Q: The target's chain ends in a leucine, just past a helix rich in charged side chains. The protein is a type I restriction modification DNA specificity domain-containing protein from Peptoniphilaceae, possibly just one domain of it.

Its sequence: MIELDNWKEFNVGKLLNPQTTKLSIKNDLEEGKVPFISRTGLNNGVDCYVDVSNDRITKGDCITIGAEGVIAFYQRYDFATGNKVYTLRNPKMNEKSALFICTVLNLEIFKYSYGRARVLNKLKDEVIKLPAKVDKNDCFVIDKDKQFNKEGYIPDWEYMENFIERLETRERERVKALLEIL

The starting minibinder: GQARKIRRLKRLVRLAFRRARSRAPEAERRALERAEAEILARLAELEADPDITAEELLDRVYEILQEVDEKYGVNPLELILEGLDYHERHPGEV

The predicted pose of the binder on its target:
């Protein structure tokens, strides 16, 4: 059971710095090697692969989220996007913690159906609950600059990474069990 | 040698993906076909390796299934496990 007392609210705008991209118009592009991220909820957000100039490429190692599809995906590699795809980044975030955060963001999908979009201004004001860092005495570590919320809580990046690693280990054990019966 | 184990896995993949295609909407069938083809091709490469260890096989199979899941939006491990569970309950239908 997840320890709810350690989960605190964080402002998405301050924590993940949502940004627009240098968008491309898909129909103007020829087929190529760069993944084109759209607002689709399928295929990790990849609509197709395109040939684009370097100035239209967005650096990977970030979360993408579409205003209308509202599904968050982690993008390992550099990519191009269409309209209304936003990036989410934090210097402390890596692939594992990003996957954790995508799961949390995606639990909120029910709020954004049928004419409700996750537009940039709303995304910047969104609040998500994440594990907050505690010290050895189980007291919350407080950021005196209060960068991410009014209370000064800090996300527990290591906890989120370790959680995803444990899930991956469990999936690997399922594959091992399958191979053992063959 | 791991060749026998890999051949058995290939049979499970074929059965699982055949069952999945028969139940899937038309729009999803192309992804299932491409996912199955990639898994089988990569397993065939491992089958050809006489020196592959059990641990290397585990690492490679985990990698294949995870990458195919990411690439095609199917969950091949779940399809295989569902197919295996179904076969155990309905042995004459495989």
């Amino acid at each position: 059971m997840i320890e709810l007392d350690n989960w605190k609210e964080f402002n998405v705008g301050k924590l993940l710095n949502p940004q627009t991209t240098k968008l491309s118009i898909k129909n103007d592009l020829e087929e190529g090697k760069v993944p084109f991220i759209s607002r689709t909820g399928l295929n990790n957000g990849v609509d197709c692969y395109v040939d684009v100039s370097n100035d239209r490429i967005t650096k990977g190692d970030c979360i993408t989220i579409g205003a209308e599809g509202v599904i968050a995906f982690y993008q390992r590699y550099d990519f191009a996007t269409g309209n209304k795809v936003y990036t989410l980044r934090n210097p402390k975030m890596n692939e594992k913690s990003a996957l954790f955060i995508c799961t949390v963001l995606n639990l909120e999908i029910f709020k954004y159906s049928y004419g409700r979009a996750r537009v940039l201004n709303k995304l910047k004001d969104e609040v998500i609950k994440l594990p907050a860092k505690v010290d050895k005495n189980d007291c919350f570590v407080i950021d005196k600059d209060k960068q991410f919320n009014k209370e000064g809580y800090i996300p527990d990046w290591e906890y989120m990474e370790n959680f995803i690693e444990r899930l991956e280990t469990r999936e690997r054990e399922r594959v091992k069990a399958l191979l053992e019966i063959l | 040698g791991q060749a026998r184990k890999i051949r058995r896995l290939k049979r499970l993949v074929r059965l699982a993906f055949r069952r999945a295609r028969s139940r899937a909407p038309e729009a999803e069938r192309r992804a299932l076909e491409r996912a199955e083809a990639e898994i089988l091709a990569r397993l065939a490469e491992l089958e050809a390796d006489p020196d592959i260890t059990a641990e290397e096989l585990l690492d490679r199979v985990y990698e294949i299934l995870q990458e195919v899941d990411e690439k095609y939006g199917v969950n091949p491990l779940e399809l295989i496990l569902e197919g295996l569970d179904y076969h155990e309950r309905h042995p004459g239908e495989v």

How do they meet?

A: Binder helix 1 gathers around that leucine, L182, while helices 3 and 4 lie along the target's helix from E171 to L179. All structures and binding effects here are predicted by computation, not measured. Each mutant carries substitutions in the binder and is compared with the template, the best design so far.

Q: What happens with L9M, L58Y and L77A? L9 touches the target's L182, L77 its V175, and L58 its R172, V175, K176 and L179.

A: The modelled interaction gets much weaker. No reliable pose emerges, so the new contacts are unknown. Tyrosine may crowd the space at 58 while alanine leaves a gap at 77.

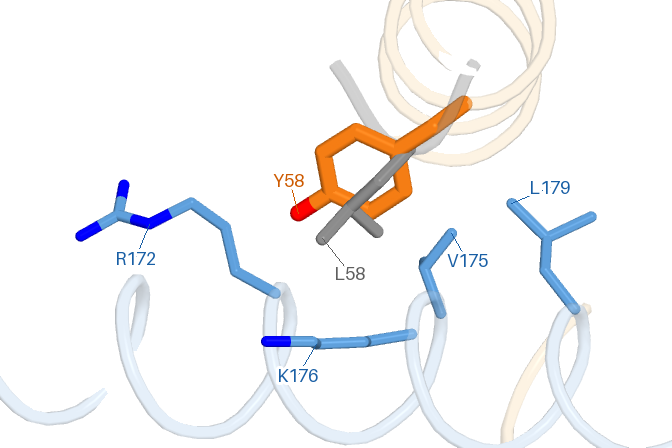
L58Y beside the target's R172, V175, K176 and L179, with the old side chain gray, the new one orange and target residues blue. Here and below, any dashes link polar atoms that lie close in one sampled model; the text follows the consensus of the predictions, so the two can differ.

Q: And L12V with V61I? The old residues rest against the target's L182 and V175, respectively.

A: The modelled interaction holds steady. V12 only grazes L182, while I61 keeps V175 and adds the target's L179, so a small loss and gain may cancel.

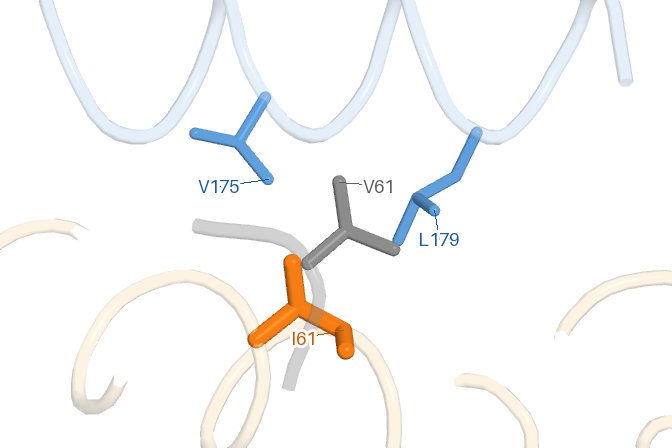
V61I with the target's V175 and L179.

Q: L9 meets the target's L182, and L65 just brushes its V175. What about L9F and L65I?

A: Predicted strength hardly moves. F9 touches the target's L178 as well as L182, and I65 settles against V175, but the binder's I80 loses L178. Hydrophobic contact seems mostly redistributed.

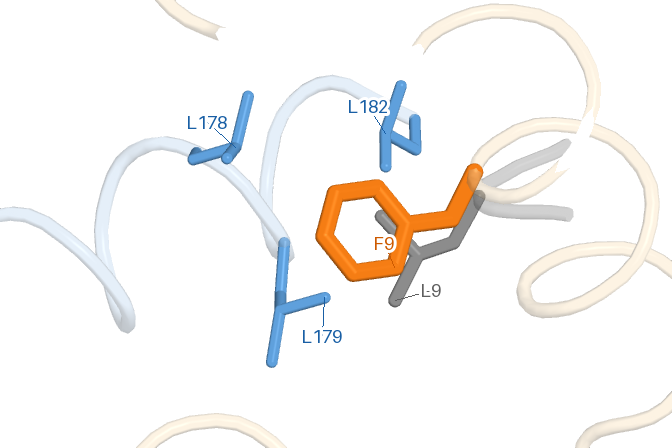
L9F with the target's L178, L179 and L182.

Q: How do A27E, E28R and E70R fare? A27 and E28, in helix 2, have no lasting target contact, and E70 skims the target's N44 and R76.

A: The modelled interaction gets much stronger, and this mutant becomes the template. E27 hydrogen-bonds to the target's T40, touches L42 and makes a backbone hydrogen bond with N43, which R28 also hydrogen-bonds. R70 forms salt bridges with the target's E95 and E168 and a backbone hydrogen bond with N44, despite lying against the positive R76. The binder's Q66 gains a hydrogen bond to R76. Together they probably anchor a second patch, though no single substitution can claim the credit.

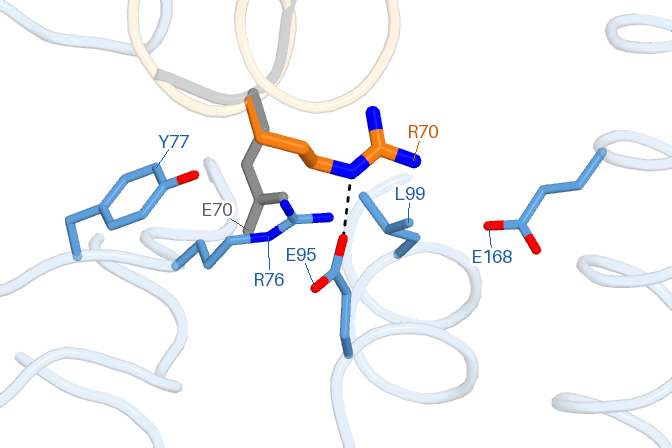
E70R near the target's R76, E95 and E168, with the old binder laid onto the new pose.

Q: Suppose E55A comes with R70E. E55 pairs with the target's R172, and R70 with its E95 and E168.

A: That makes the modelled interaction much weaker. A55 loses contact, and E70 pairs with the target's R76 but sits near the negative E95. The binder's E27 also loses its contacts. This spot probably prefers a positive charge, although E55A may contribute.

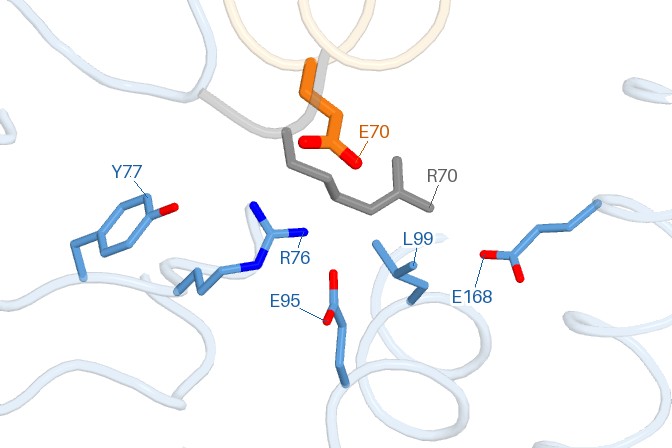
R70E among the target's R76, E95 and E168.

Q: What of E27Y, R30V and R34F? E27 holds the target's T40, L42 and N43, R30 has no regular partner, and R34 pairs with the target's E31 and touches Y49.

A: A much weaker modelled interaction results. Y27 keeps only L42, V30 stays out of contact, and F34 scarcely reaches Y49. The lost hydrogen bonds and salt bridge are the likely cost.

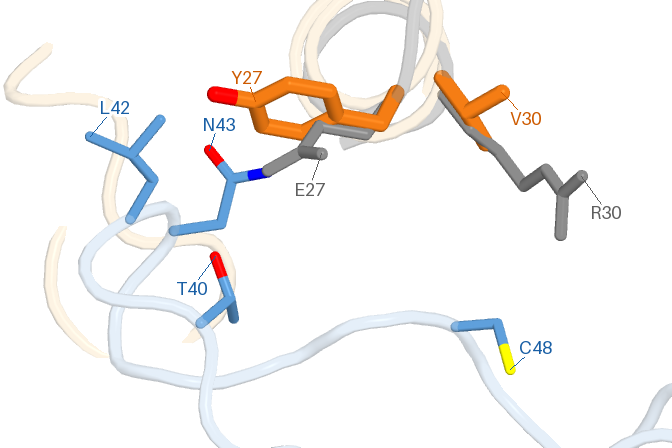
E27Y and R30V with the target's T40, L42 and N43.

Q: Take R34N, L58V and L65V. R34 meets the target's E31 and Y49, L58 spans its R172, V175, K176 and L179, and L65 grazes V175.

A: The modelled interaction gets weaker. N34 falls out of contact, V58 loses V175, and V65 still only grazes it. The binder's E27 loses its hold too. The shorter side chains may not reach far enough.

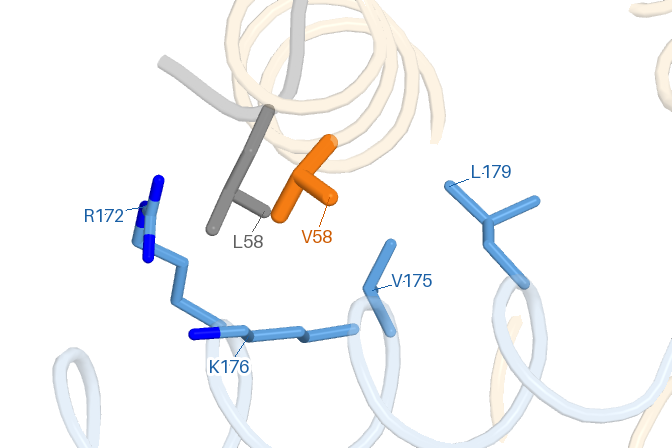
L58V against the target's R172, V175, K176 and L179.

Q: E55 forms a salt bridge with the target's R172, and L57 touches its L179. What do E55D and L57W do?

A: They leave the modelled interaction about the same. The shorter D55 loses the bridge, while W57 stays against L179. That bridge looks dispensable, unless the tryptophan compensates.

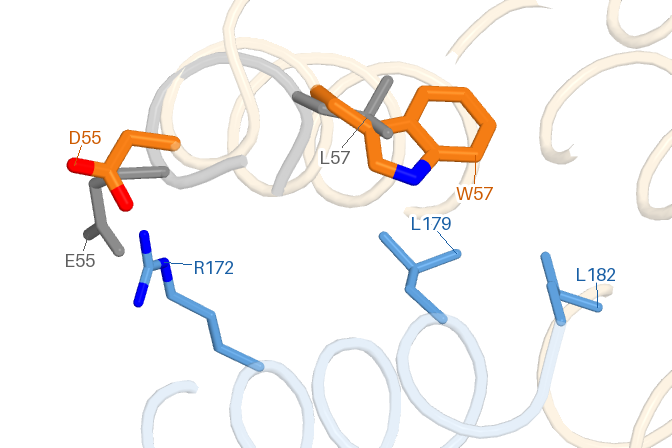
L57W and E55D with the target's R172, L179 and L182.

Q: How about A31F, Q66F and L77Y? In that order, the old residues touch the target's N43, hydrogen-bond to its R76, and lie against its E171 and V175.

A: Here the modelled interaction gets far weaker. F31 spreads over the target's N43, V46 and D47. The binder's Y77 touches R174, V175 and L178 and hydrogen-bonds to the R174 backbone. But F66 cannot hydrogen-bond to R76, and the binder's E27 loses its contacts. The bulky rings may displace the polar patch.

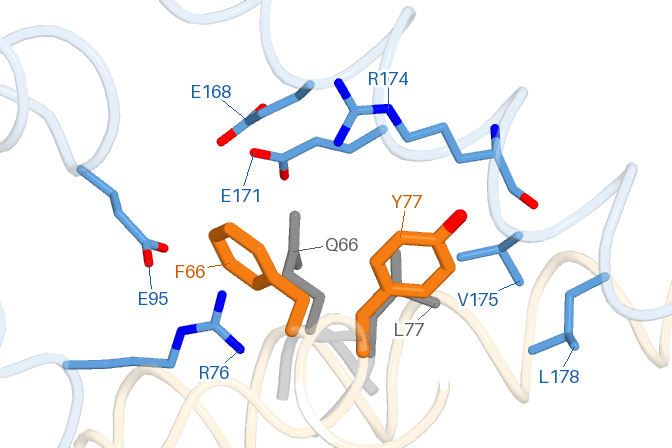
L77Y and Q66F with the target's R76, E171, R174, V175 and L178.

Q: And R28D, K71S and L77F? R28 hydrogen-bonds to the target's N43, K71 lies against the target's Y77, and L77 meets E171 and V175.

A: The modelled interaction weakens sharply. F77 keeps the leucine's partners, but D28 trades N43 for the target's L42, and S71 only skims its N43 and N44. The binder's E27 loses its hydrogen bonds and R34 its salt bridge, suggesting a loosened helix 2.

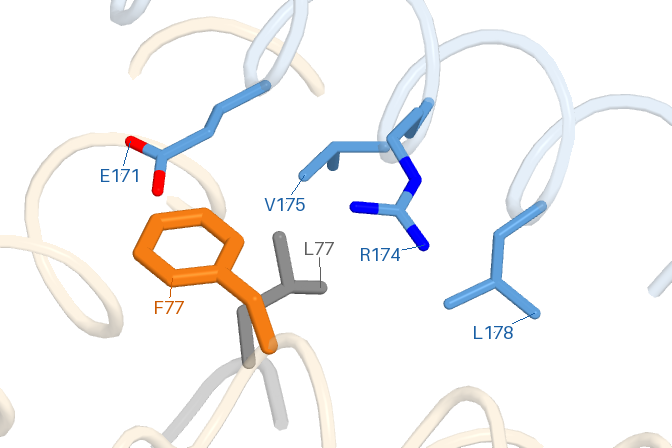
L77F with the target's E171, R174, V175 and L178.

Q: Consider E27S, R70W and L77Q. E27 holds the target's loop around N43, R70 bridges its E95 and E168, and L77 touches its E171 and V175.

A: The result is a far weaker modelled interaction. S27 loses contact, and W70 makes only glancing ones. Q77 keeps V175 and hydrogen-bonds to E171, which apparently cannot replace the lost salt bridges and loop contacts.

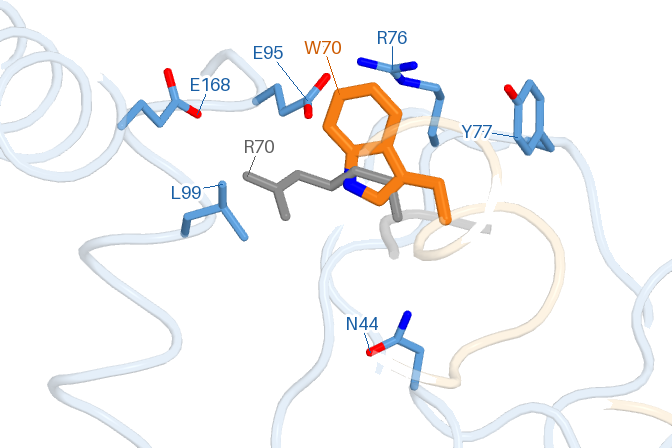
R70W near the target's N44, R76, E95 and E168.

Q: Y62 lies against the target's E171 and R172, while L79 has no lasting contact. What follows from Y62F and L79V?

A: The modelled interaction gets stronger, and both substitutions enter the template. F62 adds the target's E168, while V79 stays out of contact. The binder's K5 gains packing with the target's L179, and E27 loses its hydrogen bond to T40. Without the hydroxyl, the ring may fit the nonpolar stems of those charged residues better, but V79 could matter indirectly.

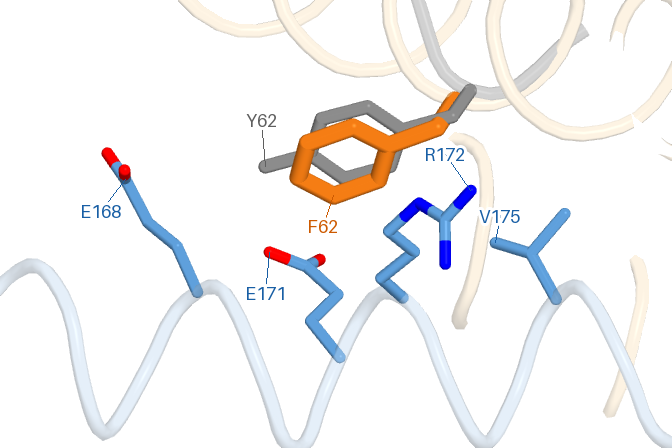
Y62F with the target's E168, E171, R172 and V175.

Q: What about R34L and E67W? R34 now touches just the target's Y49, and E67 brushes the target's R76 and Y77.

A: The modelled interaction becomes much weaker. L34 keeps Y49 and W67 rests against Y77, yet the binder's R28 and Q66 lose their hydrogen bonds to N43 and R76. The new hydrophobic groups may disturb their polar neighbours.

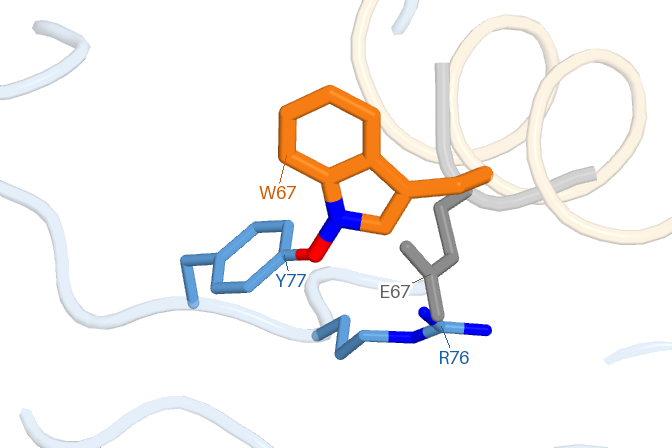
E67W beside the target's R76 and Y77.

Q: And I6V with Q66K? I6 has no regular partner, and Q66 hydrogen-bonds to the target's R76 and E168.

A: There is no appreciable change in predicted strength. V6 stays out of contact, and K66 forms a salt bridge with E168 in place of the hydrogen bonds, apparently an even trade.

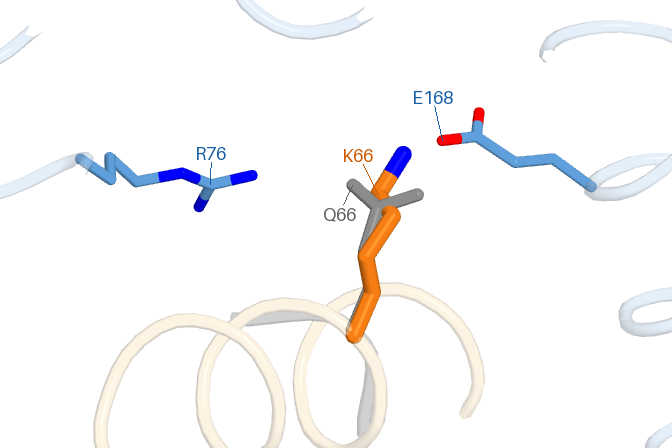
Q66K with the target's R76 and E168.

Q: L9 touches the target's L182, and F62 its E168, E171 and R172. How do L9I and F62Y fare?

A: The modelled interaction stays level. I9 adds the target's L179, and Y62 gives up E168. Either I9 offsets the restored tyrosine, or phenylalanine was not the main source of the earlier gain.

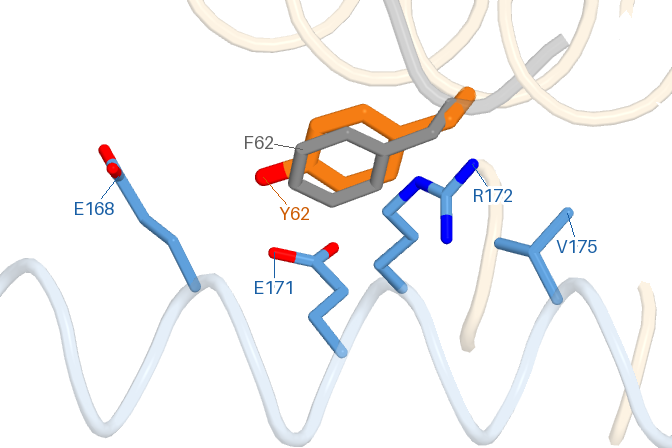
F62Y with the target's E168, E171, R172 and V175.

Q: Which design comes out best?

A: The one carrying A27E, E28R, Y62F, E70R and L79V. Its interface is confidently predicted, and its modelled interaction is much stronger than at the start.

Its sequence: GQARKIRRLKRLVRLAFRRARSRAPEERRRALERAEAEILARLAELEADPDITAEELLDRVFEILQEVDRKYGVNPLEVILEGLDYHERHPGEV

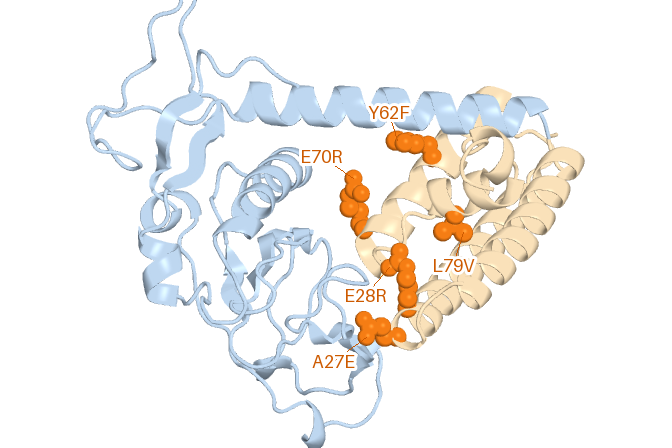
The final complex, with the target pale blue, the binder pale orange and side chains that differ from the start as orange spheres.

Q: So what does this target want from a binder?

A: The predictions favor nonpolar packing along its last helix, combined with a polar grip on the neighbouring loops. On the helix, that means binder leucines at 58 and 77 around the target's V175, an aromatic ring at 62, and a hydrophobic residue at 9 against L182. The binder's D59 and E78 supply acidic partners for the target's R172 and R174.

For the polar grip, they favor arginine at 70 facing the target's E95 and E168, glutamate at 27 and arginine at 28 by its N43, arginine at 34 by its Y49, and glutamine or lysine at 66.

They disfavor an acid or tryptophan at 70, bulky rings that disrupt the polar patch, and replacing R34, L58 or L77. These substitutions all come in combinations, so each individual preference remains an inference.